The target is a winged helix-turn-helix domain-containing protein from Methanobrevibacter sp.: MQNNSQCSWVLNYLKKNQKGLTSMRAFCFKRITRLSSIIYNLRQKGYLIHTFKEPNTLIRGTHARYVLLKDEPELFI

The starting binder is a nanobody, numbered sequentially along its chain: QVQLVESGGGLVQAGGSLRLSCAASGSSISDYELGWYRQAPGKQREVVATSYDEDETTYADSVKGRFTISRDNDKNTVDLQMNNLKPEDTADYYCRAIEFISYRRYRSYWGQGTQVTVSS

The predicted pose of the binder on its target:
């Protein structure tokens, strides 16, 4: 299923990359267009994911960078 | 360091409403990700709702549409409005604050809990 494949890829990427993942990088690497929805699903599964809101360098507003705080979800806390 | 104190628990009939409040002291809640958790007797503690900032929230499927988490920066509180309560919502409810320190380093602070009992 496409959402499960993208969700698994995002989770694995976050585990391997301490500085996390932005929507631009997710699109460039895997054509993921709804990263925030995937992050929502991972959070529902118990993963601790922090959102950095960072200013854009050239244009409007801010973007989100998502960082996994630990590899294991908070099952059974 | 932040200290958290929950209040607002009690006994309520099914279908009723209850508002839990978590008062923070020692630090501003704006510095933290804030959540409500619950633990029913004999079960594991589970997340109910998380507020990552003023605009970003996540809810457990079992409470989505019925519970609302909200922050009040002026009162330094985070509240959980619980509507259409069911006996399955009976649990001790805990407030949690998460402090991001650096990549892969965070600190959690927990309140002592408030009991909610929903009678059928």
């Amino acid at each position: 299923m496409q959402n499960n494949s993208q969700c698994s890829w995002v989770l694995n990427y976050l585990k391997k990359n301490q500085k996390g993942l932005t929507s631009m990088r997710a699109f460039c690497f895997k054509r993921i267009t709804r990263l925030s929805s995937i992050i929502y699903n991972l959070r529902q599964k118990g993963y601790l994911i922090h959102t950095f809101k960072e200013p854009n360098t050239l244009i409007r507003g801010t973007h989100a960078r998502y960082v996994l705080l630990k590899d294991e979800p908070e099952l059974f806390i | 360091q932040v200290q958290l104190v929950e209040s607002g628990g009690g006994l309520v009939q099914a279908g009723g409403s209850l508002r839990l409040s978590c008062a923070a002291s020692g630090s501003s809640i704006s510095d933290y990700e804030l959540g409500w958790y619950r633990q029913a007797p004999g079960k594991q503690r589970e997340v109910v709702a998380t507020s990552y900032d003023e605009d970003e929230t996540t809810y457990a499927d079992s409470v989505k549409g019925r519970f609302t988490i909200s922050r009040d920066n002026d009162k330094n509180t985070v509240d959980l409005q619980m509507n259409n309560l069911k006996p399955e919502d009976t649990a001790d409810y805990y407030c949690r604050a998460i402090e991001f320190i650096s990549y892969r380093r965070y600190r959690s602070y927990w309140g002592q809990g408030t009991q909610v009992t929903v009678s059928s």

The site combines a helix bearing target Tyr40, Arg43 and Gln44, strands bearing His50, Thr51 and Phe52, and loops that include Gln18, Leu69 and the C-terminal tail. All structures and outcomes here come from computational prediction, not measurement. Each design is compared with the template, the best design so far.

What does p.Arg104Thr do in CDR3? It is predicted to weaken binding greatly. Binder Arg104 hydrogen-bonds to the backbone of target Leu14, Lys15 and Leu68, lies against Gln18 and Leu69, and forms a salt bridge with Asp71. Short, uncharged threonine probably cannot replace this network, and the variant cannot be placed reliably on the target.

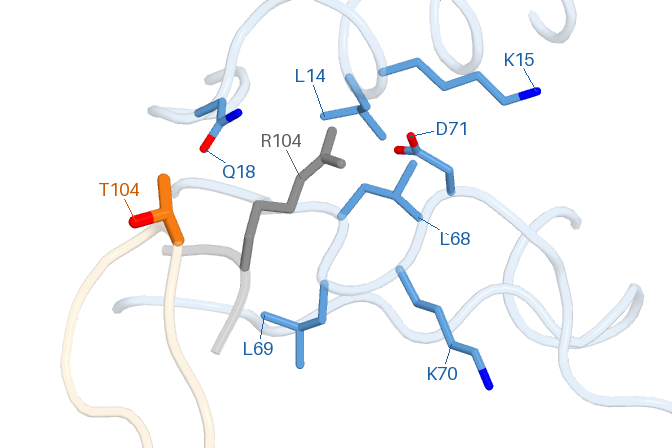
The p.Arg104Thr swap near target Leu14, Lys15, Leu68 and Asp71, with the old side chain gray, the new one orange and target residues blue. Each close-up shows one of several predicted models, with close polar atoms joined by dashes; the discussion ignores those that don't recur across predictions.

How does p.Tyr52Asp fare in CDR2? The swap is predicted to be deleterious. Binder Tyr52 rests against target Arg43 and hydrogen-bonds to it, whereas aspartate only grazes it. Binder Glu56 also loses its hydrogen bond to target Thr51. An opposite charge apparently cannot make up for the ring's reach and surface.

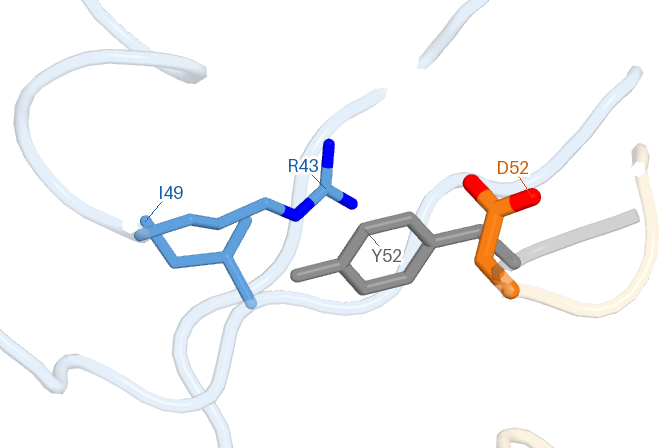
The p.Tyr52Asp swap beside target Arg43 and Ile49.

What follows from p.Ile98Gly + p.Phe100Leu in CDR3? Together they are predicted to weaken binding severely. Binder Phe100 sits against target His50, Phe52 and Leu69, while Ile98 just brushes Leu48 and Leu69. The variant has no dependable placement. Lost hydrophobic bulk or a floppier loop could be responsible, and the swaps cannot be judged separately.

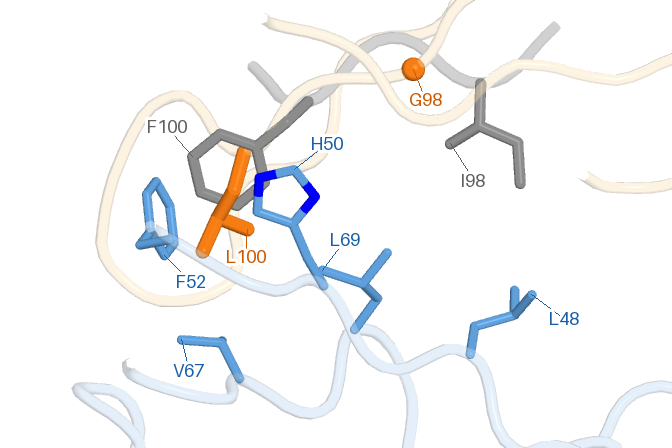
The p.Ile98Gly + p.Phe100Leu swaps with target Leu48, His50, Phe52 and Leu69.

What is the effect of p.Thr58Ser in CDR2? It is predicted to be neutral, so the template stays. Serine touches target Tyr40 as threonine does, suggesting that the methyl group adds little. Binder Glu33 stops leaning on target His50, at no evident cost.

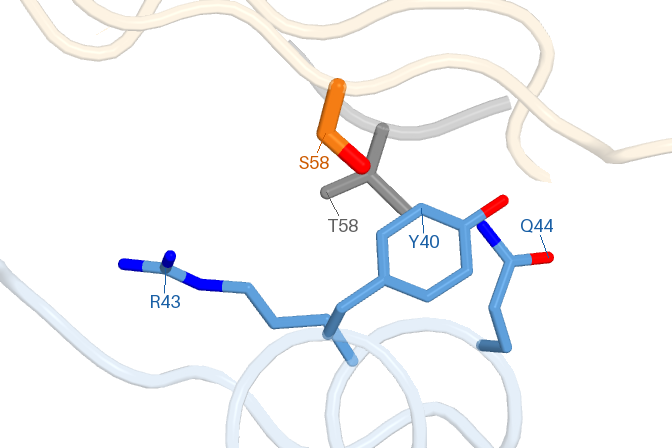
The p.Thr58Ser swap near target Tyr40, Arg43 and Gln44.

Where does p.Tyr106Glu in CDR3 lead? Predicted binding is about the same, and the swap is not kept. Binder Tyr106 covers target Leu48 and Leu69. Glutamate keeps Leu69, gives up Leu48 and forms a salt bridge with Lys70, plausibly an even trade.

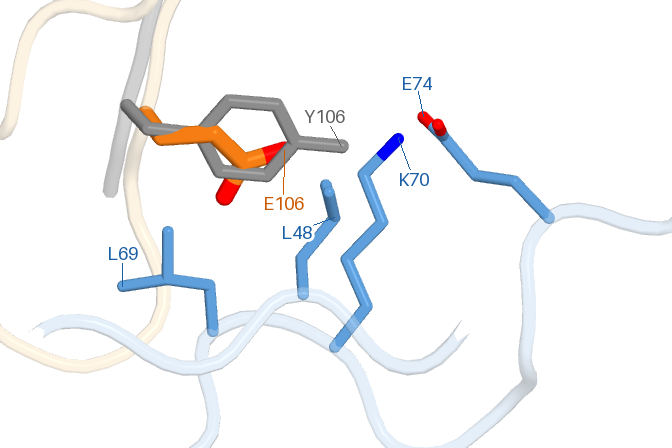
The p.Tyr106Glu swap with target Leu48, Leu69 and Lys70.

What happens with p.Asp53Ser + p.Glu56Gly in CDR2? The pair is predicted to strengthen binding greatly, giving a new template. Binder Asp53 gives up a salt bridge to target Lys53, and Glu56 gives up one to Arg43 along with its hydrogen bond to Thr51. Neither replacement makes a lasting contact, and binder Tyr52 loses its hydrogen bond to target Arg43.

In the framework, however, binder Glu46 now meets target Phe76, and binder Val47 pairs backbones with target Leu75. A smaller, more flexible CDR2 may let the framework settle against the tail, though neither swap can be credited alone.

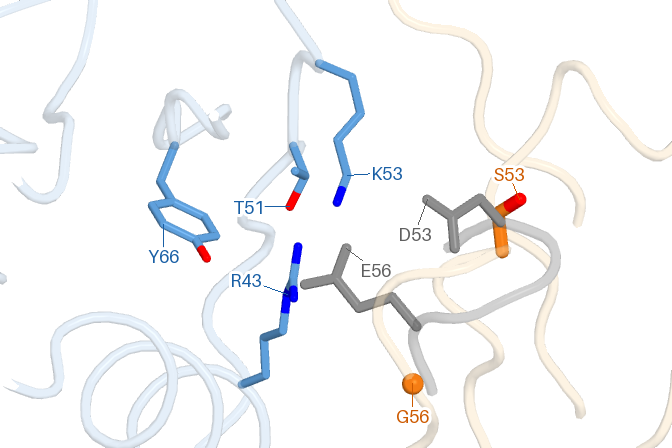
The p.Asp53Ser + p.Glu56Gly swaps near target Arg43, Thr51 and Lys53.

How does this template respond to p.Tyr52Phe? The swap is predicted to be strongly deleterious. Both rings lie against target Arg43, so local contacts do not explain the result. Farther away the framework rearranges, gaining some contacts with the tail while binder Arg45 loses its backbone pairing with target Ile77. The hydroxyl may help set the overall orientation.

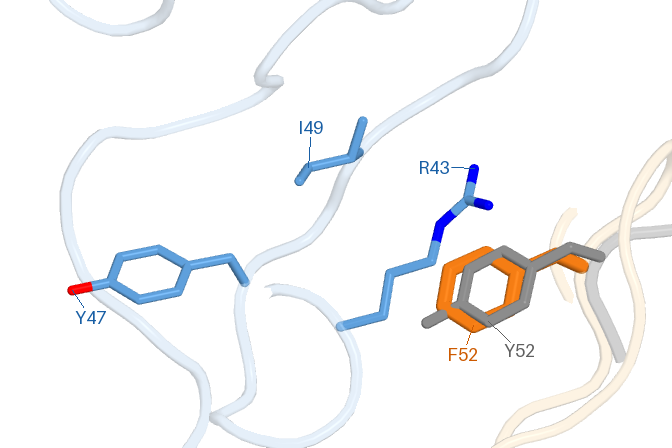
The p.Tyr52Phe swap with target Arg43, Tyr47 and Ile49.

What comes of p.Arg96Gln at the base of CDR3? It is predicted to weaken binding sharply. Binder Arg96 forms a salt bridge with target Glu74, while glutamine finds no steady partner. Binder Tyr37 and Arg45 also lose interactions with target Ile77, and binder Glu46 leaves target Phe76. The charge pair probably helps hold the tail in place.

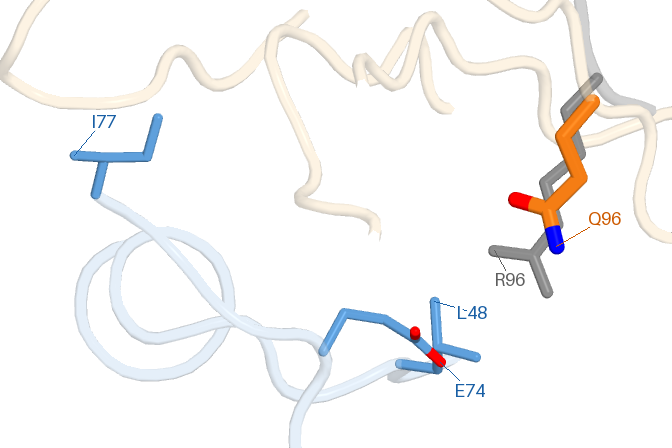
The p.Arg96Gln swap near target Leu48, Glu74 and Ile77.

What does p.Arg104Thr do on the current template? Again it is predicted to be highly deleterious, leaving no trustworthy model of the complex. Binder Arg104 still links the target backbone to Asp71, and the added framework contacts apparently cannot compensate for its removal.

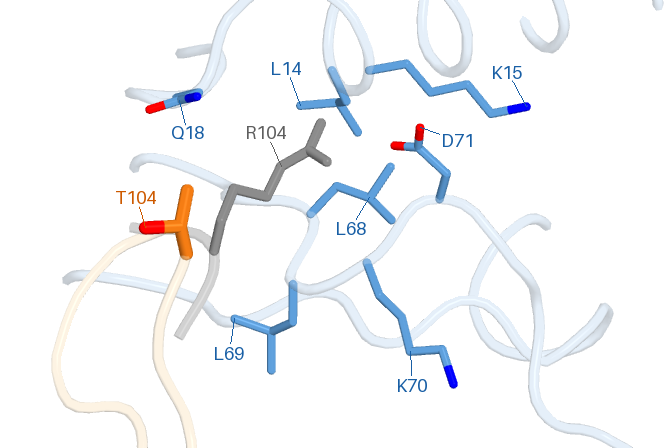
The p.Arg104Thr variant laid onto the earlier design's pose, near target Leu14, Lys15, Leu68 and Asp71.

How does p.Glu33Tyr + p.Thr58Lys, spanning CDR1 and CDR2, turn out? The combination is predicted to weaken binding greatly. In the template, binder Glu33 hydrogen-bonds to target His50, and binder Thr58 touches target Tyr40 and Arg43. The variant's position is uncertain. Tyrosine might crowd His50, or lysine might repel Arg43, but neither effect is isolated.

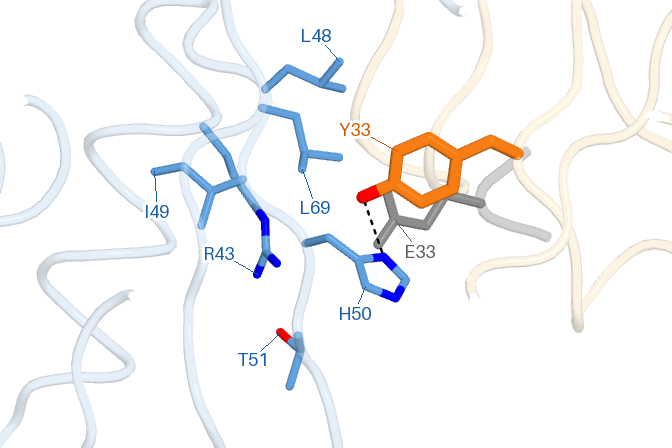
The p.Glu33Tyr swap with target Leu48, Ile49, His50 and Thr51.

What about p.Asp55Glu + p.Arg104Leu? This design is predicted to be severely deleterious and cannot be positioned with confidence. Binder Asp55, in CDR2, forms a salt bridge with target Arg43 and a hydrogen bond with Thr51, which a longer acid might disturb. Leucine, like threonine, lacks the charged, hydrogen-bonding tip of binder Arg104. That loss could suffice, although the paired swap leaves it unproven.

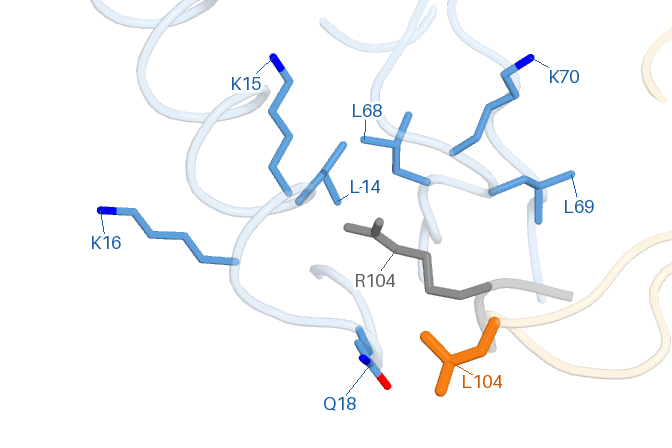
The p.Arg104Leu variant laid onto the earlier design's pose, near target Leu14, Lys15 and Leu68.

What does p.Glu54Asp do in CDR2? It is predicted to strengthen binding and is carried forward. Binder Glu54 has no persistent contact, whereas Asp54 takes over from Asp55 the salt bridge to target Arg43 and the hydrogen bond to Thr51. Binder Glu33 also settles against target His50 again. The same partners may be served with less strain from this position.

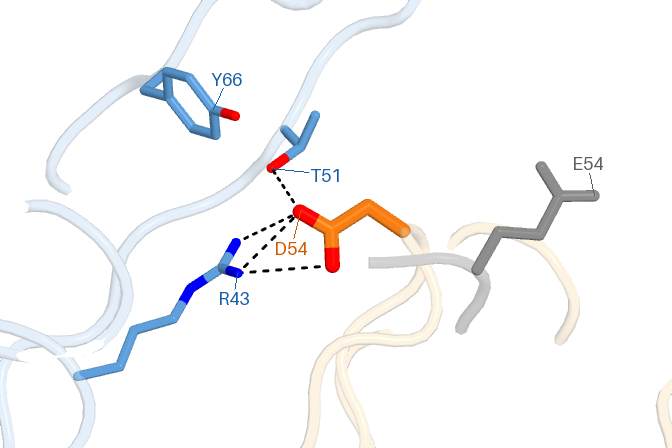
The p.Glu54Asp swap near target Arg43, Thr51 and Tyr66.

How does p.Glu33Ile fare in CDR1? The swap is predicted to be beneficial and joins the template. Isoleucine gives up glutamate's hydrogen bond to target His50 but stays against its ring. Binder Tyr52 gains contact with target Ile49, and binder Ser53 hydrogen-bonds to the backbone of target Thr51. A compact nonpolar group may be easier to bury here than a charge.

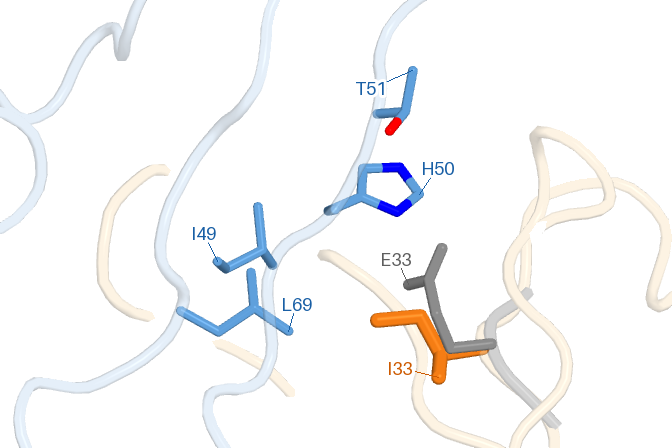
The p.Glu33Ile swap with target Ile49, His50, Thr51 and Leu69.

What results from p.Ile33Lys + p.Tyr59Val? Together they are predicted to weaken binding. Binder Lys33 leaves target His50 to touch Leu48 and form a salt bridge with Glu74, while binder Val59, in CDR2, keeps the backbone hydrogen bond to target Gln44. Binder Ser53 loses its bond to target Thr51, and binder Thr58 leaves target Tyr40. Lysine is the likelier cause, though it is not tested alone.

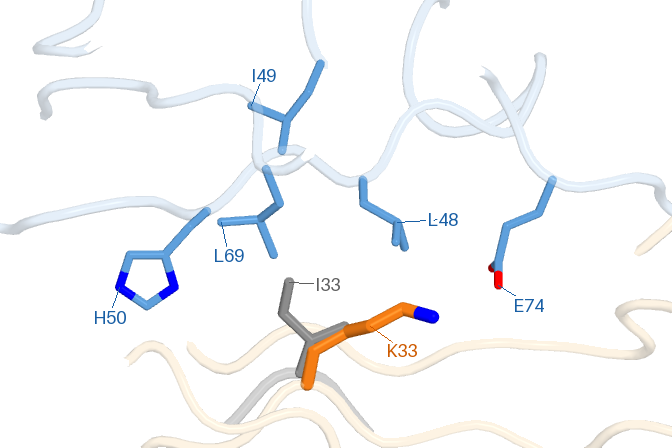
The p.Ile33Lys swap near target Leu48, His50 and Glu74.

What is the effect of p.Thr57Leu + p.Tyr59Leu in CDR2? The pair is predicted to be neutral and is not adopted. Binder position 57 only skims target Tyr40 with either residue. Position 59 bonds to target Gln44 through its backbone, which probably explains its tolerance. Binder Ser53 loses its bond to target Thr51 here too, so that bond seems dispensable.

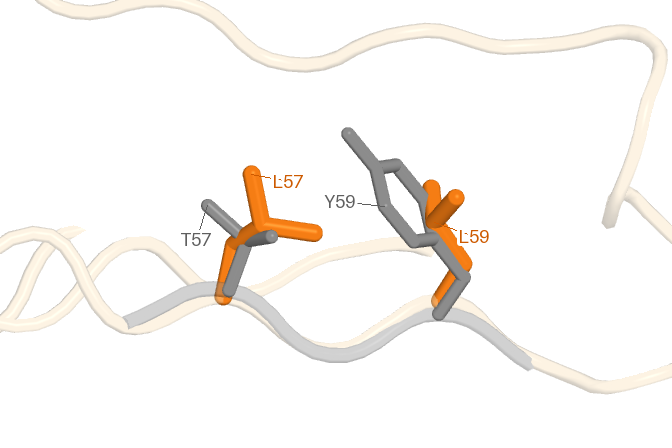
The p.Thr57Leu + p.Tyr59Leu swaps, with no target residue close enough to be drawn.

Where does p.Tyr52Arg lead? It is predicted to weaken binding greatly. Binder Tyr52 lies against target Arg43 and Ile49, whereas arginine loses Ile49 and puts a positive charge beside Arg43. Binder Asp54 also loses its salt bridge to target Arg43 and its hydrogen bond to Thr51. Repulsion probably adds to the cost of removing tyrosine.

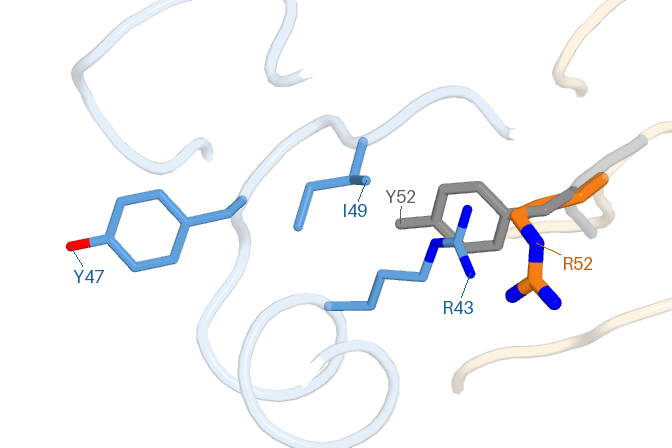
The p.Tyr52Arg swap with target Arg43, Tyr47 and Ile49.

The best design carries p.Glu33Ile + p.Asp53Ser + p.Glu54Asp + p.Glu56Gly and is predicted to bind far more strongly than the start, with a confidently modelled interface: QVQLVESGGGLVQAGGSLRLSCAASGSSISDYILGWYRQAPGKQREVVATSYSDDGTTYADSVKGRFTISRDNDKNTVDLQMNNLKPEDTADYYCRAIEFISYRRYRSYWGQGTQVTVSS

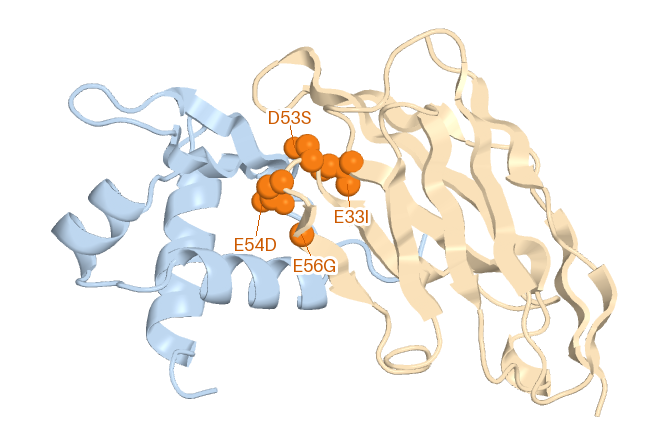
The whole final complex, with the target pale blue, the binder pale orange and side chains that differ from the start as orange spheres.

For this target, the predictions favor a binder with arginine at 104, reaching target Asp71 and the nearby backbone, and arginine at 96, pairing with target Glu74. They favor tyrosine at binder position 52 against target Arg43, aspartate at 54 for target Arg43 and Thr51, and compact, nonpolar isoleucine at 33 against target His50. Serine at 53 and glycine at 56 are favored together, alongside framework contacts with target Leu75, Phe76 and Ile77. Binder Ile98 and Phe100 seem worth keeping on the patch formed by target Leu48, His50, Phe52 and Leu69, although they are tested only jointly.

Binder positions 57, 59 and 106 look more forgiving, and 58 accepts serine. The predictions argue against removing either key arginine, replacing binder Tyr52 even with phenylalanine, or placing a positive charge beside target Arg43. They also caution against counting on salt bridges alone, since a design can gain one and fare worse, or shed them and fare much better.